# Substitutions in a helical minibinder against a flavodoxin-like domain

The site on this flavodoxin-like domain-containing protein from Bacillota posed a problem of mixed chemistry. Its loops presented aromatic side chains (Y10, F73, F102, W106 and W135) and a methionine (M136) alongside basic ones (K104 and R138). A binder had to cover the nonpolar surfaces without leaving the charges buried and unpaired. All structures and binding outcomes described here came from computational prediction, and none was measured.

Target sequence: MNVGLIVYSYTGNTLSVAEKIGAALQQKGHTVTLERITAADPNPNNRAPVTLTNAPDPQPYDQLILAAPVNGFSLAMVMQAYLKSRPQLAGKPVSLFVTHAFPKAWLGGNQTIRQFKSSVEANGATVRQTGVINWMNRKREAEITALAEQFSSL

Starting binder sequence: SLLKKELNNIVKTAKSEEEFAKKLIIVYKAFKGKHLDEYDELKVKKGKVSKKEQEKNDKRIKELENIIADASELFEKAEEEWKKLQ

In silico complex, binder last:
Amino acid sequence: MNVGLIVYSYTGNTLSVAEKIGAALQQKGHTVTLERITAADPNPNNRAPVTLTNAPDPQPYDQLILAAPVNGFSLAMVMQAYLKSRPQLAGKPVSLFVTHAFPKAWLGGNQTIRQFKSSVEANGATVRQTGVINWMNRKREAEITALAEQFSSL
Amino acid sequence: SLLKKELNNIVKTAKSEEEFAKKLIIVYKAFKGKHLDEYDELKVKKGKVSKKEQEKNDKRIKELENIIADASELFEKAEEEWKKLQ
Repeated sequence: MNVGLIVYSYTGNTLSVAEKIGAALQQKGHTVTLERITAADPNPNNRAPVTLTNAPDPQPYDQLILAAPVNGFSLAMVMQAYLKSRPQLAGKPVSLFVTHAFPKAWLGGNQTIRQFKSSVEANGATVRQTGVINWMNRKREAEITALAEQFSSL
Repeated sequence: SLLKKELNNIVKTAKSEEEFAKKLIIVYKAFKGKHLDEYDELKVKKGKVSKKEQEKNDKRIKELENIIADASELFEKAEEEWKKLQ
């Protein structure tokens, strides 16, 4: 399959997870393209409106994986802006994950995944799989390995 | 630690799930402002500074990862302990 990974990453943490998923997909015989969403000021603490400088076109891909960090208690503003720009996701199967610094139990990960899923569905896509990586969990590498197996099992 | 003391006080004093969540969010925001923002700043500088500065930053990043991982465990334990008291 021709799989698109469309990633927003500020610190590189989310990108590194997406790269491991991409490698797992390639190992299983898929064609994988990783594309970056970028903004003029990517700082997550900047409250000004987001201006995208690269907004990848999802149309060429058979399946999509979208990824972004949690910023505070919600989906990163750059990914929100991308999804508001109405990328051509209609009729596409989409998997999505977020990276989060803190445990999901008291905030963030599950709520952000629901927010992310709703925004993707609002663009007409079907959400297949979701995941949360707790980046600061000492078991992070095991979480990433499991996610890569989950997301590469198309 | 000061974080552990703050969390223990919330566990002992919060009388509802709403109060517990609100107090936990306040403590988390202060922790983010002190530690998570520094971590992010150092990570985005990777490869953009002198070798000497990068070595110093890498050491600090590792320290911050441990501080943040320890705090994450304390937040999880506080939630578990509060639920047991209800």

The 86-residue binder met the target through its second helix, including positions 21 to 44, and its third, including positions 65 to 79. Each design was made from, and compared with, the best so far, termed the reference. Substitutions always refer to the binder.

## S72M and E73N

In the third helix, S72 grazed the target's F102, P103 and N134, while E73 formed a salt bridge with its R138. The doubly substituted design was a poorer predicted binder. It could not be placed on the target with confidence. Asparagine lacks the charge to pair with arginine, a possible cause, although neither substitution was tested alone.

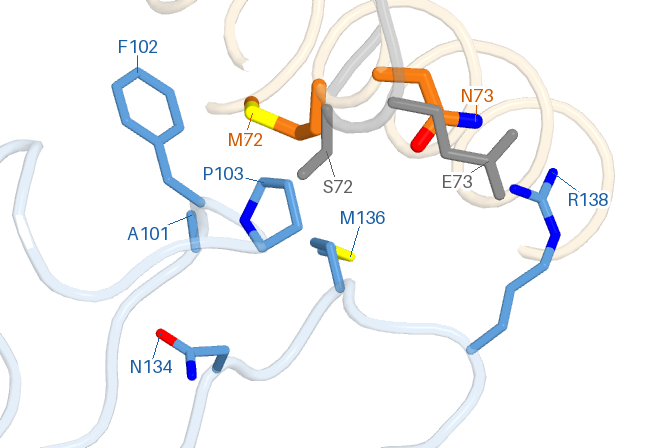
S72M and E73N near target F102, P103, M136 and R138, with old side chains in gray, new ones in orange and target residues in blue. Dashes in these pictures mark polar contacts in a single prediction; only those that persist from model to model count as bonds in the text.

## D70F

D70 made another salt bridge with the target's R138. With phenylalanine in its place, the design was predicted to bind worse. No reliable binding arrangement emerged, suggesting that this arginine needed the carboxylate more than a nonpolar neighbor.

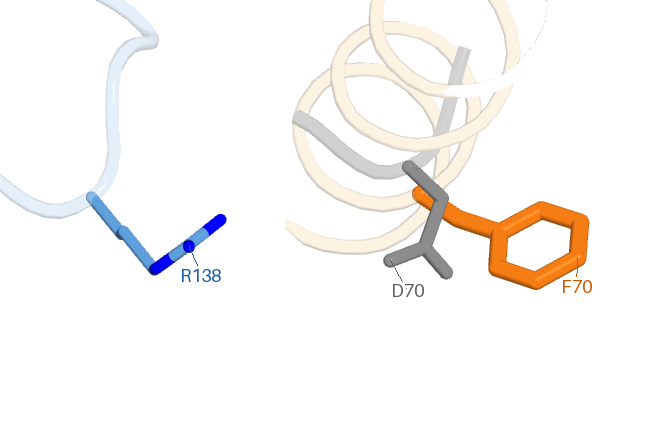
D70F beside target R138.

## A21K and S72M

A21, in the second helix, had no consistent contact, and S72 only skimmed the target. This pair was superior by the score and became the reference. K21 lay against target W106, while M72 packed on F102, P103 and M136. Both longer side chains probably covered nonpolar surface previously out of reach, but their contributions could not be separated.

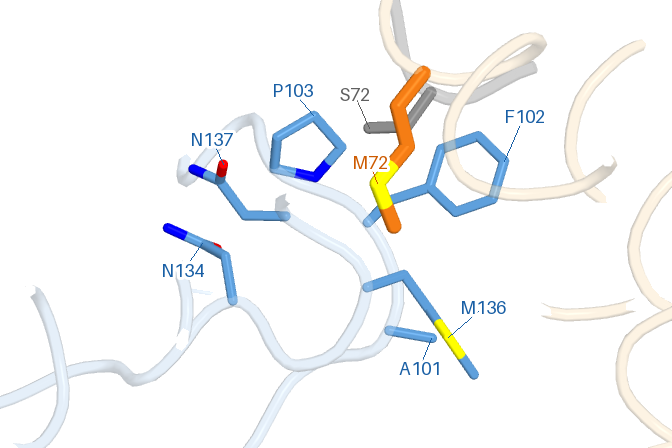
S72M near target F102, P103 and M136.

## E65F and M72Y

E65 lightly touched the target's W135, M136 and R140, and M72 lay against its F102, P103 and M136. Predicted binding was essentially unchanged, so the reference stood. F65 packed on target M136 and R138, and binder N66 gained a hydrogen bond to R138, but Y72 kept only P103. Gains and losses may have cancelled.

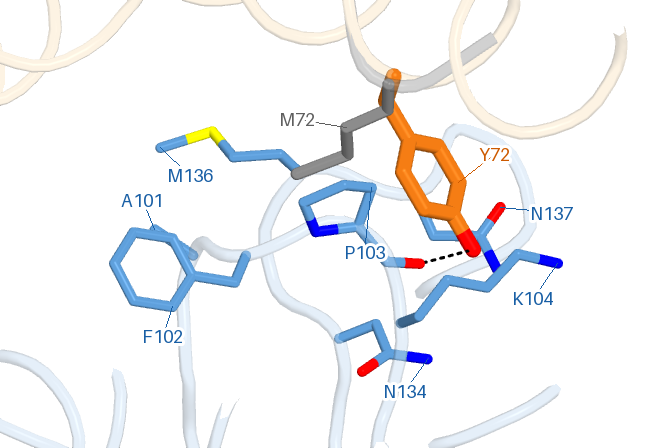
M72Y near target F102, P103 and M136.

## E76D

In the reference, E76 rested against the target's K104 without a salt bridge. Shortening it to aspartate gave a better predicted binder, which was carried forward. D76 now paired with K104, presumably because the shorter chain held the same charge in a more suitable place. Elsewhere, binder I25 and Y28 gained packing on target W106, and E65 formed a salt bridge with R140.

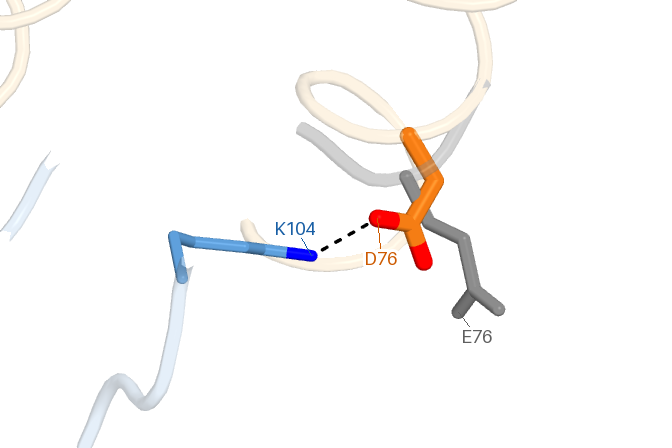
E76D beside target K104.

## D76Q

This substitution replaced the aspartate paired with the target's K104. The design was inferior by the score. Q76 made no lasting contact, and binder Y28 lost target W106 and L107. Together with the glutamate result, this suggested that position 76 favored both a negative charge and a short reach.

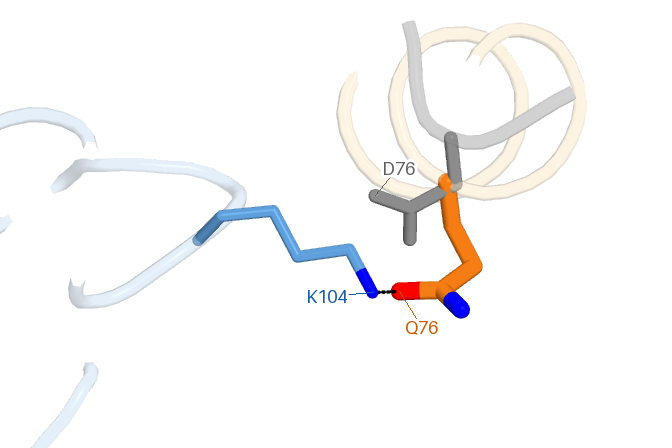
D76Q beside target K104.

## E79I

E79, late in the third helix, hydrogen-bonded to the target's W106. The isoleucine design was predicted to bind worse. I79 packed on target K104 and W106, but binder L24, I25 and Y28 all lost W106. The hydrogen bond, which isoleucine cannot make, may have oriented the indole ring for these neighbors.

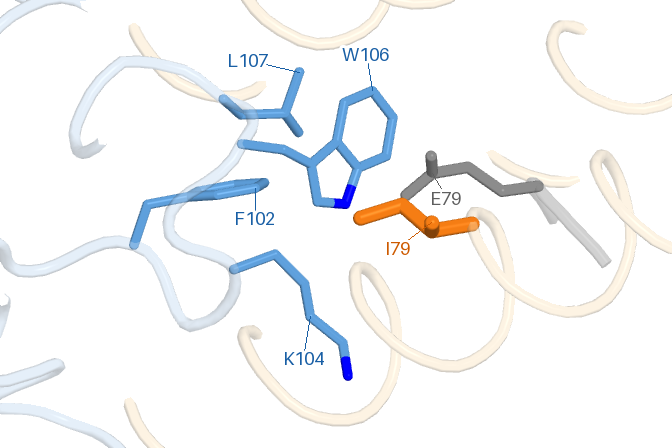
E79I near target K104, W106 and L107.

## E79L

Leucine next replaced the same glutamate, the hydrogen-bond partner of target W106. The result was a poorer predicted binder. L79 touched the tryptophan, but binder Y28 lost it. Since two differently branched hydrocarbons fared alike, the missing polar group was a likelier cause than shape.

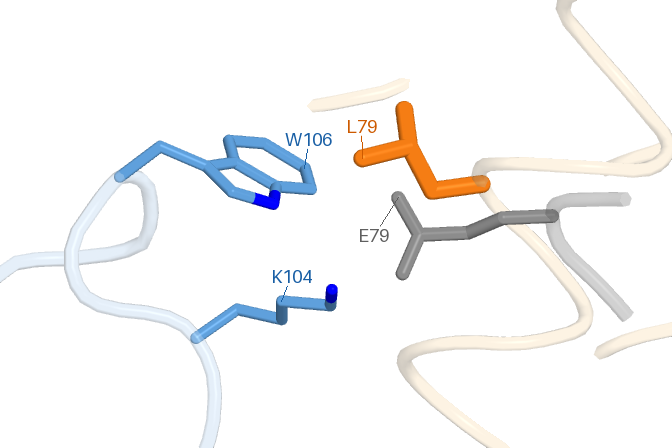
E79L near target K104 and W106.

## A69W

A69 packed on the target's R138, just before the acidic D70. By the score, tryptophan was inferior here. W69 reached target M136 as well as R138, yet binder I25 and Y28 lost W106, and I68 lost F102. The bulky ring may have displaced the binder, gaining local contact at the expense of packing elsewhere.

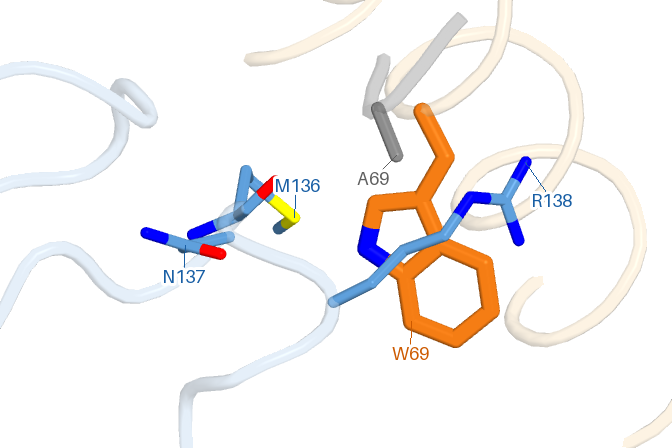
A69W near target M136, N137 and R138.

## K43R and M72N

K43 packed on the target's T11 and hydrogen-bonded to its N13, while M72 lay on F102 and M136. The combination was predicted to bind far worse. R43 kept the lysine's contacts and added a hydrogen bond to the T11 backbone, whereas N72 touched only P103. Lost nonpolar packing at position 72 was a plausible cause, though the arginine could not be excluded.

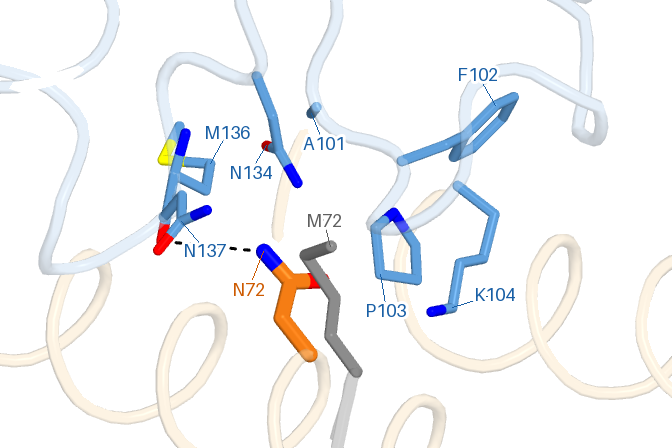
M72N near target F102, P103 and M136.

## L24H

L24, in the second helix, lay against the target's W106. Histidine made the design a poorer predicted binder. H24 still touched the tryptophan, but binder Y28 and F75 no longer did. A flat, polar ring probably fitted this hydrophobic cluster less well than leucine.

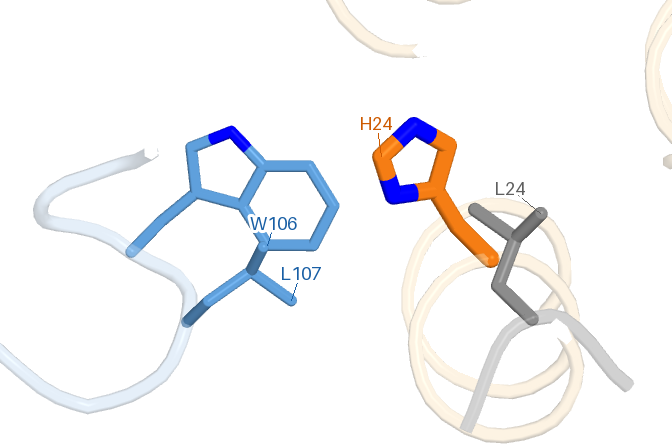
L24H near target W106 and L107.

## E65P and E79D

E65 packed on the target's M136 and paired with its R140, and E79 hydrogen-bonded to W106. This design was far inferior by the score. Its position on the target was uncertain. Proline removes the charge and tends to disrupt a helix, while aspartate might fall short of the indole, so either could have been responsible.

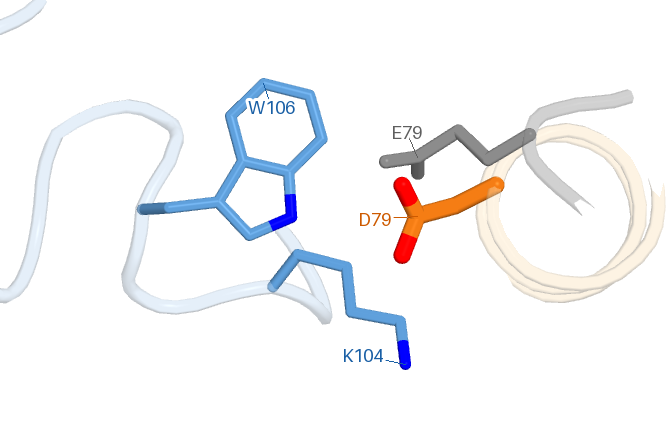
E79D near target K104 and W106.

## Y39I

Y39 hydrogen-bonded to the target's W135 and packed on its M136. The isoleucine design was a much poorer predicted binder. No dependable complex was obtained. Isoleucine has neither the hydroxyl nor the long aromatic side chain, and both may have helped to anchor the second helix.

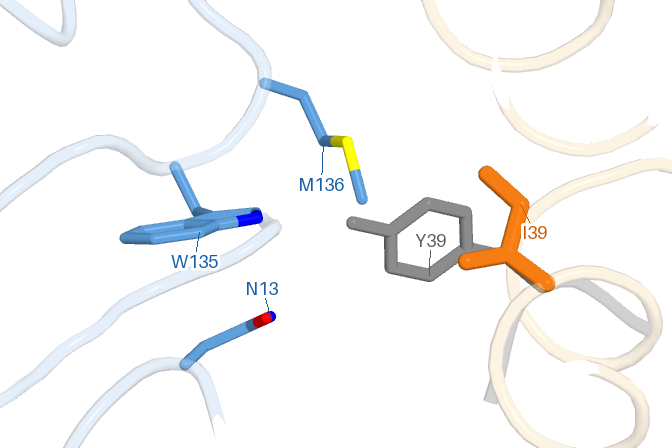
Y39I near target N13, W135 and M136.

## L24A and N66R

L24 packed on the target's W106, and N66 hydrogen-bonded to its R138. Together, the substitutions were predicted to bind far worse. A24 still touched W106, but binder I25 and Y28 lost it, and R66 found no stable partner. Reduced nonpolar bulk and a positive charge near the target's arginine were both possible causes.

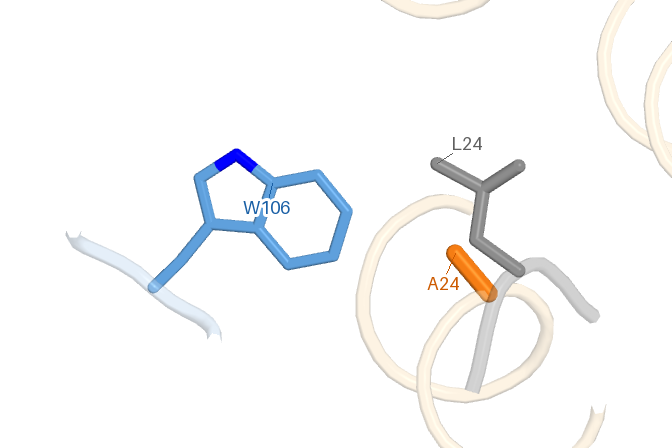
L24A beside target W106.

## V44A

V44 packed on the target's Y10 and T11. Trimming it to alanine gave a design that was far inferior by the score. The prediction did not settle on a trustworthy complex, suggesting that valine's two methyl groups were important for holding this end of the interface.

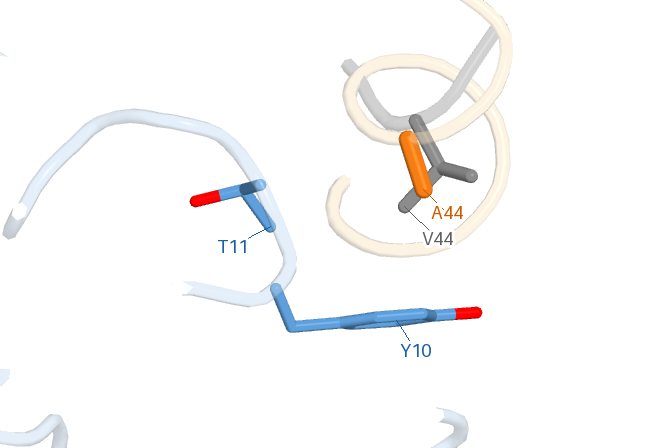
V44A near target Y10 and T11.

## I68S

I68, in the third helix, packed on the target's F102 and M136. The serine design was predicted to bind better and became the reference. S68 kept both contacts, while binder A71 gained target F102, M72 gained N134, and E79 added packing on W106. The smaller side chain probably let the helix sit closer, and no hydrogen bond from its hydroxyl to the target was seen.

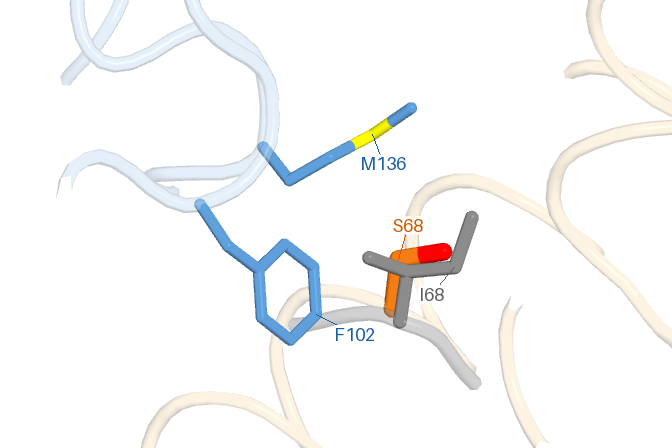
I68S near target F102 and M136.

## Y28R

Y28 lay against the target's F102, W106 and L107. Arginine yielded a poorer predicted binder. R28 hydrogen-bonded to target H100 and the backbone of target G72, and packed on F73 and F102, but no longer reached W106 or L107. The new polar bonds apparently did not repay the loss of aromatic packing.

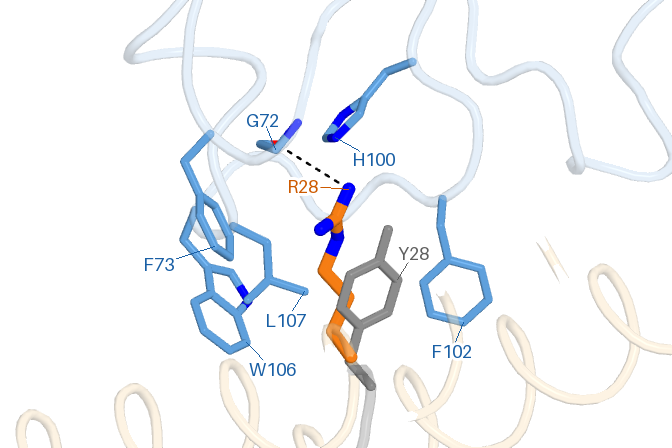
Y28R near target G72, F73, H100, F102, W106 and L107.

## I25S and Y28F

I25 packed on the target's F73 and W106, and Y28 on its F102, W106 and L107. The pair was inferior by the score. F28 retained all the tyrosine's partners, whereas S25 exchanged its packing for a hydrogen bond to the W106 backbone. That exchange seemed the likelier cost, although the tyrosine hydroxyl was removed at the same time.

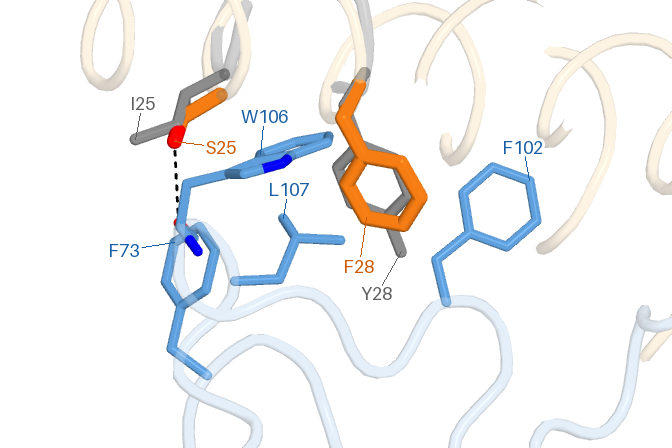
I25S and Y28F near target F73, F102, W106 and L107.

## F75L

F75 packed on the target's F102 and W106. With leucine, the design was predicted to bind about equally well, and the reference was retained. L75 kept both partners, although binder M72 shifted from target N134 and M136 toward K104. Nonpolar bulk appeared sufficient here, even without a ring.

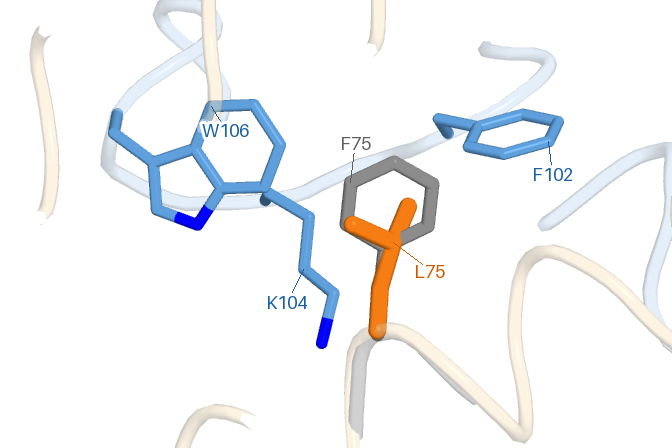
F75L near target F102, K104 and W106.

## The final design and the preferences of the site

The best design carried A21K, I68S, S72M and E76D. It was a far better predicted binder than the starting sequence, and its interface was modelled with confidence.

Final binder sequence: SLLKKELNNIVKTAKSEEEFKKKLIIVYKAFKGKHLDEYDELKVKKGKVSKKEQEKNDKRIKELENISADAMELFDKAEEEWKKLQ

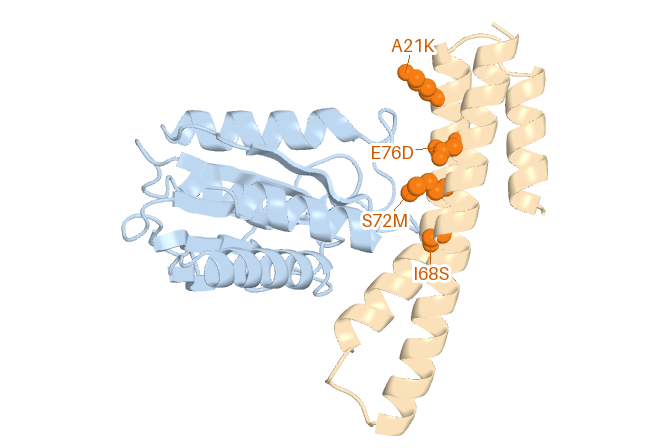
The final complex, with the target in pale blue, the binder in pale orange and side chains that differ from the start as orange spheres.

The predictions favored a continuous nonpolar surface against the target's F73, F102, W106 and L107. The binder supplied it through L24, I25, an aromatic ring at 28, and phenylalanine or leucine at 75. K21 and M72, which were adopted together, extended this surface. Loss of the packing between binder Y28 and target W106 recurred among the poorer predicted binders. Toward the other end of the second helix, the predictions favored tyrosine at 39 against target W135 and M136, and valine at 44 against Y10 and T11.

Along the third helix, they favored small residues at 68 and 69, and acidic ones facing the target's polar groups: aspartate at 76 for K104, glutamate at 79 for W106, and aspartate at 70 for R138, supported in the model by E73. The changes to avoid, on this computed evidence, were neutralizing the acids at 70, 76 or 79, crowding position 69, shrinking the anchors at 39 and 44, and trading packing around the target's W106 for new polar contacts.